Designing a nanobody against a WYL domain-containing protein

Our target is a WYL domain-containing protein from Bacillota, and the sequence we use may be just one domain of it. The binding site is a patch of beta strands and adjoining loops. Our binder is a 116-residue nanobody.

Target sequence: MPVNINFFRRSLCKNIFNAHQARWIRERTWHHSQQIEENPDGSLILTLKVSSLDAVKRWVMSFGAHAEVLSPPELQKEIKSDLQKMLQFYSN

Starting nanobody: EVQLVESGGGQVETGGSLRLSCQASGSSSGISRMAWFRQRPGKEREFVATINAAGTSTTYGSSVKGRFTISRDNAKSTVYLQMNSLKPEDTAVYYCYAVGSDFTSWGQGTQVTVSS

In silico complex, binder last:
Amino acid sequence: MPVNINFFRRSLCKNIFNAHQARWIRERTWHHSQQIEENPDGSLILTLKVSSLDAVKRWVMSFGAHAEVLSPPELQKEIKSDLQKMLQFYSN
Amino acid sequence: EVQLVESGGGQVETGGSLRLSCQASGSSSGISRMAWFRQRPGKEREFVATINAAGTSTTYGSSVKGRFTISRDNAKSTVYLQMNSLKPEDTAVYYCYAVGSDFTSWGQGTQVTVSS
Repeated sequence: MPVNINFFRRSLCKNIFNAHQARWIRERTWHHSQQIEENPDGSLILTLKVSSLDAVKRWVMSFGAHAEVLSPPELQKEIKSDLQKMLQFYSN
Repeated sequence: EVQLVESGGGQVETGGSLRLSCQASGSSSGISRMAWFRQRPGKEREFVATINAAGTSTTYGSSVKGRFTISRDNAKSTVYLQMNSLKPEDTAVYYCYAVGSDFTSWGQGTQVTVSS
């Protein structure tokens, strides 16, 4: 383990799934660090503690419009940027 | 913190219409999903409708589907509930609900009374 800064820090990534997708999300363990919060409208927040956001980005985007990243802001910005570029493939 | 204030409740006859509003104030730029719930006399709070952050996807409770419409105006941080074809069993206190990255919040409620 590196000792210069004592510890590695992991990022908390919060993702909210609509009620439709939540039915499937709650039935698997996606990551060992996951914590699930159920909302009264049937939506579900899945929180992950990860060292890299790239894998989470690919994973959450695989659910399309059923999933939204609530945090962190840098992941939201990356997804927004990718979606703006991707939209150009399908605009016209 | 985020505060939710409902308005637009009141008394209306069976078959009538009413539009509820819920405005979020405070640090409201991080609001994701918003929803409406209601509590009928002597009953537990029940789900009415929910809408995603973008306003592009909605889900309704079975007793209101086809009669009620949830919508939102993100520029005003406001969610609406258009209630048509109202029935006496729609009489309830209606509550606004919101989820963000660091909070969940409920409004104080607004009374809707549908007379025969």

Residues are numbered sequentially along each chain, without an antibody numbering scheme. Every structure and every effect we discuss comes from computation, and none has been measured.

On the target, the strands contribute Lys14, Ile16, Asn39, Ser43, Ile45, Glu68 and Leu70, and the loops add Asn18, Pro40, Asp41, Ala65 and His66. The nanobody starts with its Arg33, Phe37, Phe47 and Thr50 gathered around target Asp41, while its Phe37, Tyr97 and Trp106 meet target Pro40. Its Ser32 and Ser101 reach the strands.

All mutations are in the nanobody. Each variant is built on, and compared with, the best design so far, which we call the template.

Variant 1. We begin with Ser32 to Arg, Ala35 to Tyr and Ser101 to Glu. The combination scores far below the template and is dropped. Ser32 had a hydrogen bond to target Glu68, Ala35 grazed target Asp41, and Ser101 met target Lys14 and Leu70. Three small side chains have grown, so crowding is plausible, but with no reliable model of the complex we cannot single one out.

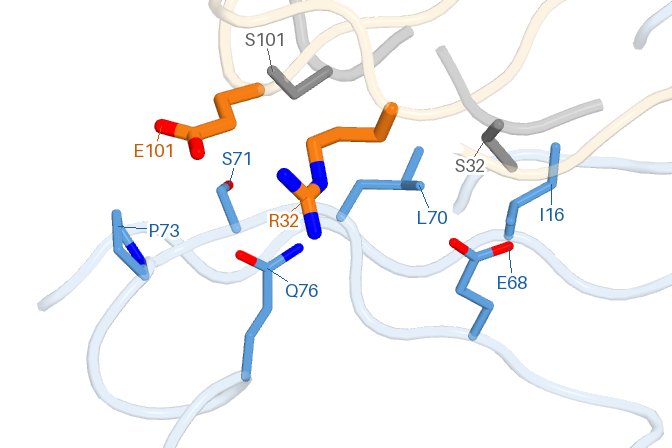
Ser101 to Glu and Ser32 to Arg near target Ile16, Glu68 and Leu70, with old side chains gray, new ones orange and target residues blue. Throughout, dashed lines are the polar contacts of just the one model drawn; the text counts only contacts that most of the models share.

Variant 2. Next come Met34 to Ser, Ala53 to Ser and Ser101 to Asp. These are expected to reduce affinity sharply, so the template stays. No trustworthy pose emerges. Met34 has no steady target contact, but this position usually points into a nanobody's core, which serine would fill poorly. Alternatively, an acid at 101 may sit badly beside the target's hydrophobic Leu70.

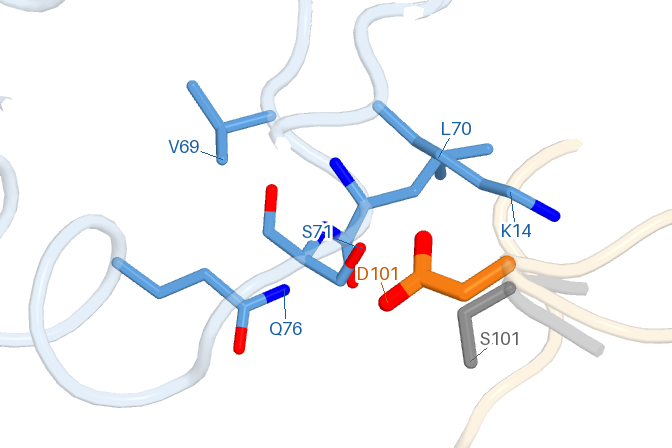
Ser101 to Asp near target Lys14, Val69 and Leu70, laid onto the earlier design's pose.

Variant 3. Val99 to Pro, on its own, scores far below the template and is discarded. The valine, in CDR3, only brushes target Ile16, Asn39 and Ile45, yet the proline variant cannot be placed with confidence. Proline restricts the backbone and removes an amide hydrogen, so it may distort the loop.

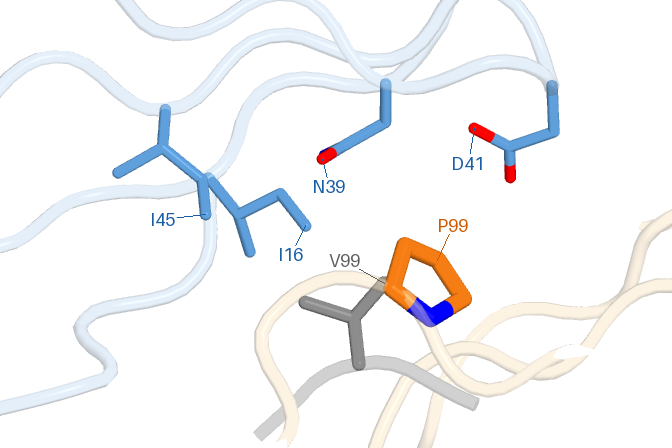
Val99 to Pro near target Ile16, Asn39 and Ile45, laid onto the earlier design's pose.

Variant 4. With Arg33 to Gly, predicted affinity falls steeply, and we keep the template. The arginine, in CDR1, formed a salt bridge with target Asp41 and lay against target Ile16 and Ser43. Glycine has no side chain to do either job and loosens the backbone, which may explain why no convincing complex is found.

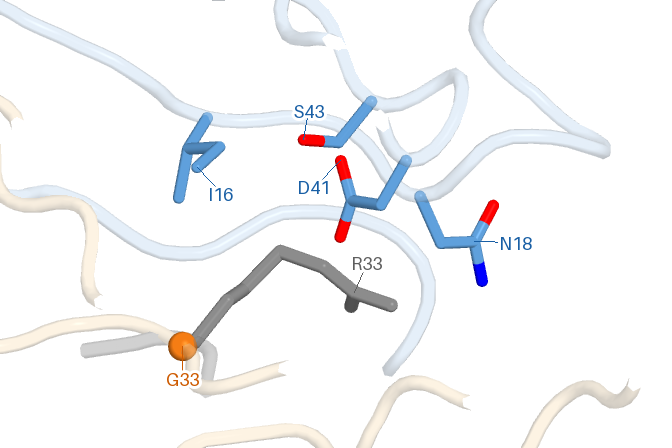
Arg33 to Gly near target Ile16, Asp41 and Ser43, laid onto the earlier design's pose.

Variant 5. Now take Arg33 to Asn with Ser57 to Gln. The pair is expected to enhance affinity and becomes the template. Asn33 trades the salt bridge for hydrogen bonds to target Asp41 and Ser43. In CDR2, where Ser57 had no steady partner, the longer glutamine hydrogen-bonds to target Asn18 and the backbone of target Ala65. Nanobody Asp102 also gains a salt bridge with target Lys14. We cannot divide the credit, but position 33 can evidently do without a positive charge here.

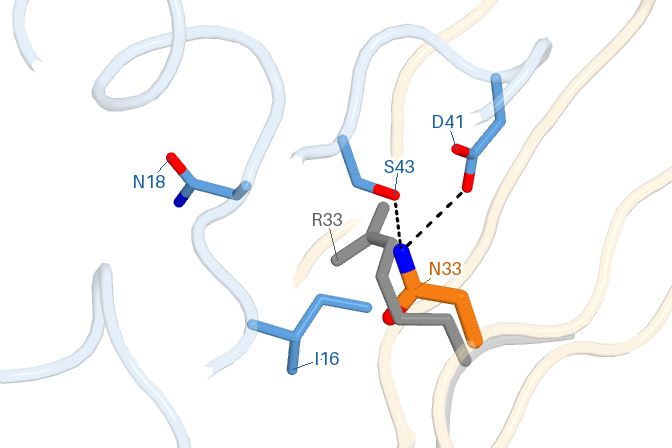
Arg33 to Asn near target Ile16, Asp41 and Ser43.

Variant 6. Ala53 to Arg scores above the template, and we carry it forward. The alanine, in CDR2, hardly reached target Glu68. Arginine lies along that glutamate and forms a salt bridge with it. Since this is the only mutation, added reach and complementary charge are a likely explanation.

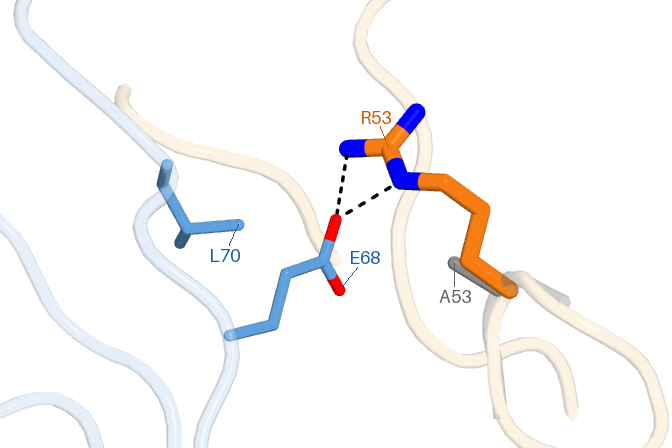
Ala53 to Arg beside target Glu68 and Leu70.

Variant 7. Gly30 to Ser leaves predicted affinity essentially unchanged and is not adopted. Neither residue makes a lasting contact with the target from this part of CDR1, which fits the neutral result.

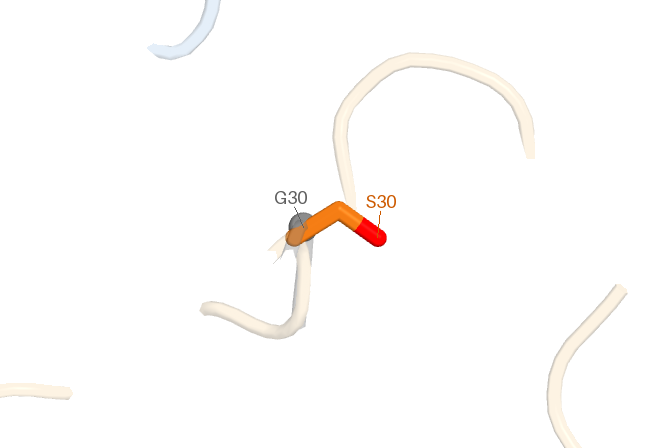
Gly30 to Ser, with no target residue close enough to be drawn.

Variant 8. Here Ser28 to Thr, Gly30 to Ser and Phe103 to Gly come together. The trio scores above the template and replaces it. None of these positions steadily touches the target before or after, and the salt bridge from nanobody Asp102 to target Lys14 is lost. The contacts therefore do not explain the gain, though a change in loop shape might.

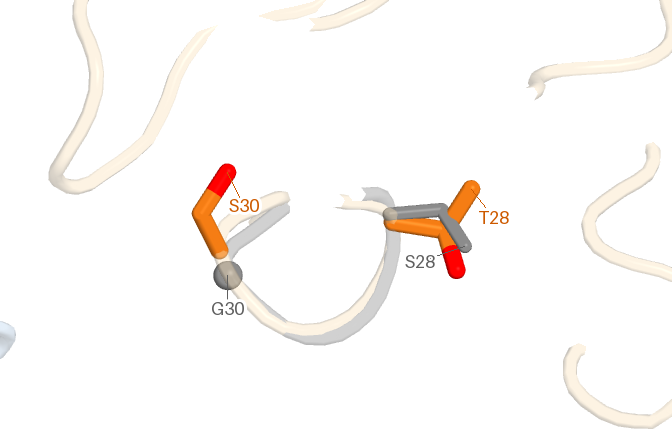
Ser28 to Thr and Gly30 to Ser, with no target residue close enough to be drawn.

Variant 9. Consider Ser32 to Asp, Thr50 to Leu and Tyr97 to His. A large loss of affinity is predicted, and none is kept. In the template, Ser32 touches target Ile16 and hydrogen-bonds to target Glu68, Thr50 hydrogen-bonds to target Asp41, and Tyr97 rests against target Pro40. The variant has no dependable pose. Aspartate could repel Glu68, and leucine has no hydroxyl to offer Asp41, but these remain guesses.

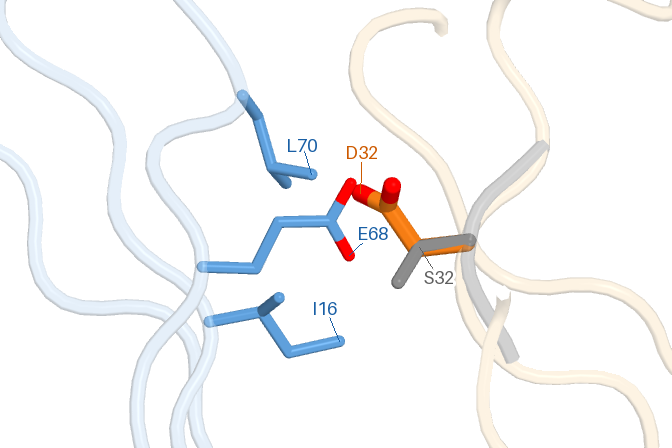
Ser32 to Asp near target Ile16, Glu68 and Leu70, laid onto the earlier design's pose.

Variant 10. Asn33 to Tyr with Gln57 to Leu scores far below the template, which we retain. Both amides are gone: the one bonding to target Asp41, and the one bonding to target Asn18 and Ala65. The modelled binding mode becomes uncertain. Tyrosine may fit poorly at 33, and a leucine side chain cannot make hydrogen bonds at 57.

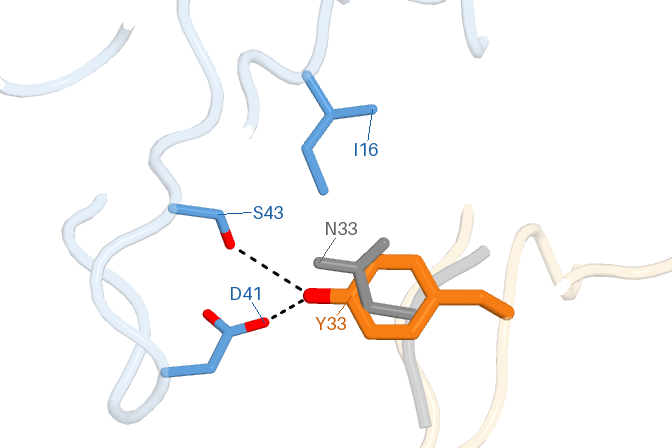
Asn33 to Tyr near target Ile16, Asp41 and Ser43.

Variant 11. Ser32 to Thr is expected to reduce affinity and is set aside. Threonine keeps the contact with target Ile16 and the hydrogen bond to target Glu68. It even adds a contact with target Leu70, while nanobody Val99 settles against target Asn39. The contacts do not account for the loss; perhaps the branched side chain is awkward here.

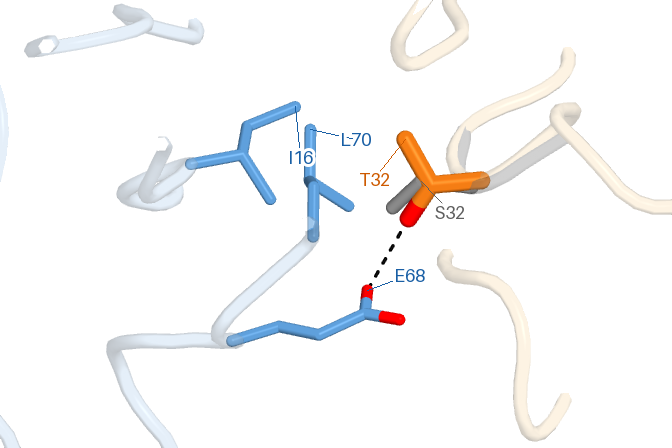
Ser32 to Thr among target Ile16, Glu68 and Leu70.

Variant 12. Ser32 to Ala scores about level with the template, so serine stays. Alanine still touches target Ile16 but gives up the hydrogen bond to target Glu68. Taken with the threonine result, this suggests that small size matters more at 32 than the hydroxyl does.

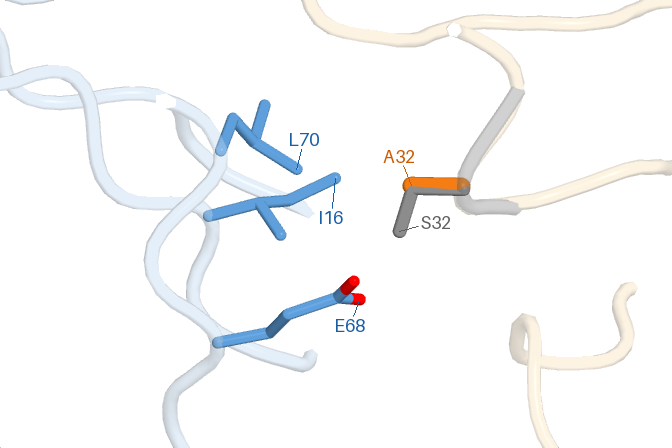
Ser32 to Ala among target Ile16, Glu68 and Leu70.

Variant 13. For Tyr97 to Lys, the prediction is greatly reduced affinity, and the template stands. At the base of CDR3, the ring lay against target Pro40, whereas lysine only skims target Asn39 and Pro40. Nanobody Asn33 gains contact with target Ile16 but loses its hydrogen bond to target Asp41. Nanobody Ser32 and Phe37 also lose touch with Ile16 and Asp41, respectively. A flexible, charged chain seems a poor substitute for an aromatic face against proline.

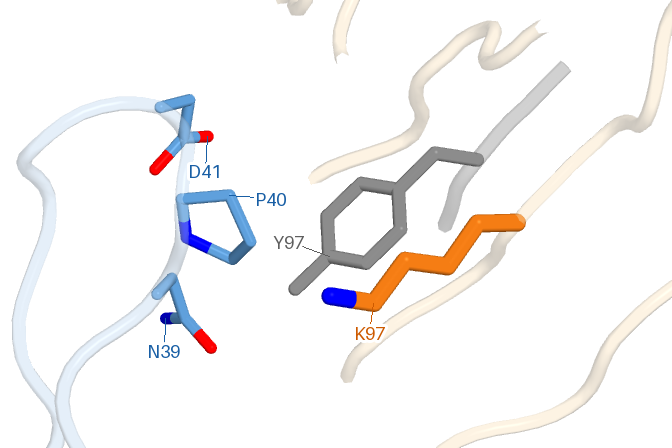
Tyr97 to Lys near target Asn39, Pro40 and Asp41.

Variant 14. Arg53 to Ala and Gln57 to Ser restore two starting residues. This scores below the template and goes no further. The salt bridge to target Glu68 disappears, as do the hydrogen bonds to target Asn18 and Ala65. A new contact between nanobody Tyr97 and target Asp41 apparently cannot compensate. The result agrees with variant 6, though it does not isolate the glutamine's contribution.

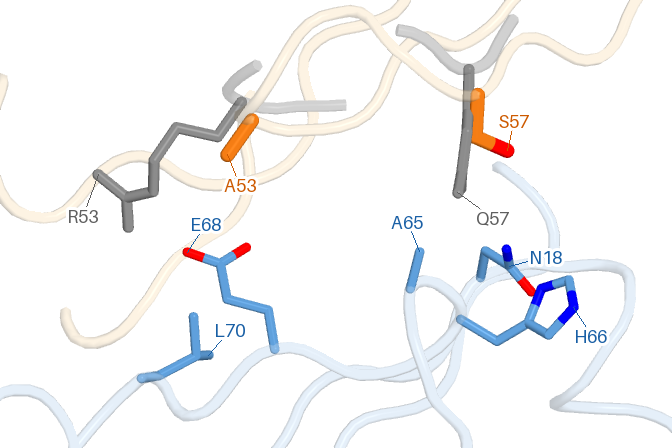
Gln57 to Ser and Arg53 to Ala near target Asn18, Ala65 and Glu68.

Variant 15. Tyr97 to His, now alone, is expected to reduce affinity, so we keep tyrosine. Histidine still lies against target Pro40, and nanobody Val99 gains contact with target Asn39. The loss is milder than with lysine. A ring seems to help, with the larger tyrosine perhaps covering the proline better.

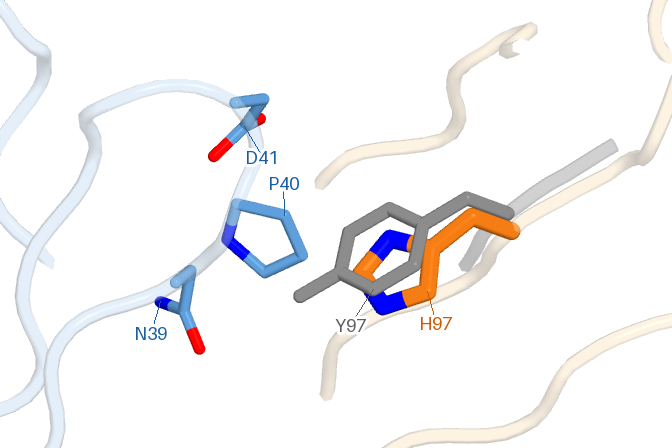
Tyr97 to His near target Asn39, Pro40 and Asp41.

Variant 16. Gln57 to Tyr, Tyr97 to Leu and Val99 to Tyr together score far below the template and are dropped. Tyr57 exchanges the glutamine's hydrogen bonds for contacts with target Asn18 and His20, including a bond to the His20 backbone. Leu97 still meets target Pro40. Tyr99 spreads across target Asn39, Pro40 and Asp41, bonding to the Asp41 backbone, and nanobody Asn33 gains contact with target Ile16. However, framework Phe37 loses target Asp41 and framework Trp106 loses target Pro40. The new contacts may come at the expense of more valuable ones.

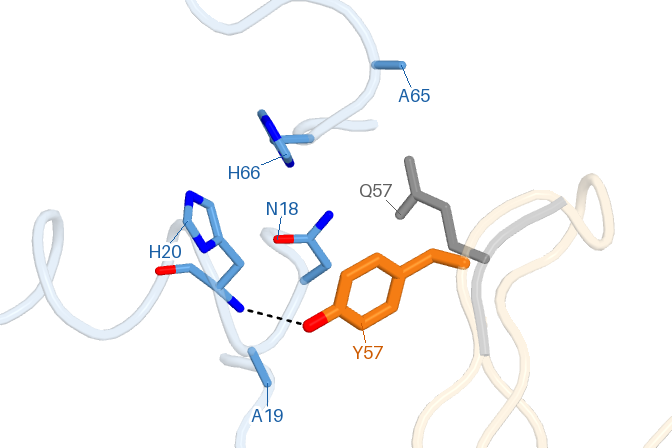
Gln57 to Tyr near target Asn18, His20 and Ala65.

Variant 17. Ser101 to Thr with Thr104 to Ile makes no appreciable difference to predicted affinity, and the template is unchanged. Thr101 keeps the backbone hydrogen bond to target Lys14, and a bond to the backbone of target Leu70 replaces the packing there. Ile104 rests against target Asn39 and Pro40, where threonine only grazed Asn39. Around target Asp41, nanobody Tyr97 gains a hydrogen bond and packing, while nanobody Thr50 loses its packing. These changes may simply balance.

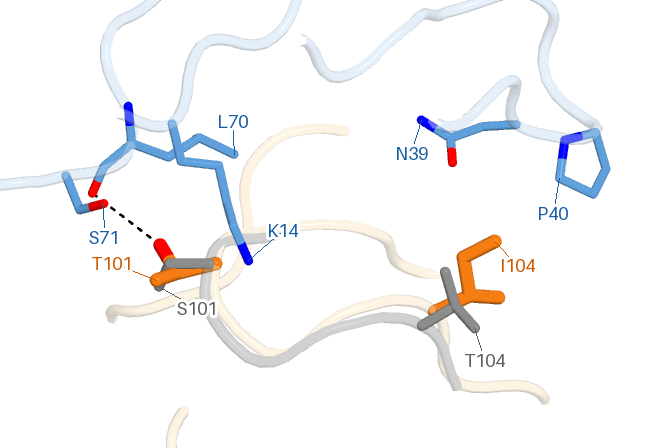
Ser101 to Thr and Thr104 to Ile near target Lys14, Asn39, Pro40 and Leu70.

The best design is thus variant 8, which carries Ser28 to Thr, Gly30 to Ser, Arg33 to Asn, Ala53 to Arg, Ser57 to Gln and Phe103 to Gly. It scores far above the starting nanobody, and its interface is predicted with confidence.

Final nanobody: EVQLVESGGGQVETGGSLRLSCQASGSTSSISNMAWFRQRPGKEREFVATINRAGTQTTYGSSVKGRFTISRDNAKSTVYLQMNSLKPEDTAVYYCYAVGSDGTSWGQGTQVTVSS

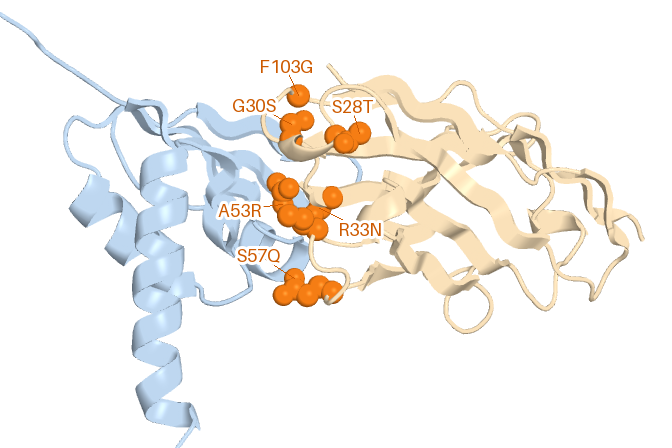
The final complex, with the target pale blue, the nanobody pale orange and side chains that differ from the start as orange spheres.

So what does this target want? The predictions favor a binder that surrounds the target's Pro40 and Asp41 loop with aromatic side chains and hydrogen-bond donors. On the nanobody, that means Phe37, Phe47, Tyr97 and Trp106 for packing, with Asn33 and Thr50 bonding to Asp41. They also favor arginine at 53 to pair with target Glu68 and, less certainly, glutamine at 57 to reach target Asn18 and Ala65. Position 32 does best with serine or alanine against target Ile16, and serine or threonine appears to suit 101, beside target Lys14 and Leu70.

The predictions argue against glycine at 33, proline at 99, threonine at 32, and lysine or histidine at 97. Charges at 32 or 101 are suspect too, although they are tried only in combinations. Above all, they favor preserving the fit around target Pro40 and Asp41 over simply adding contacts.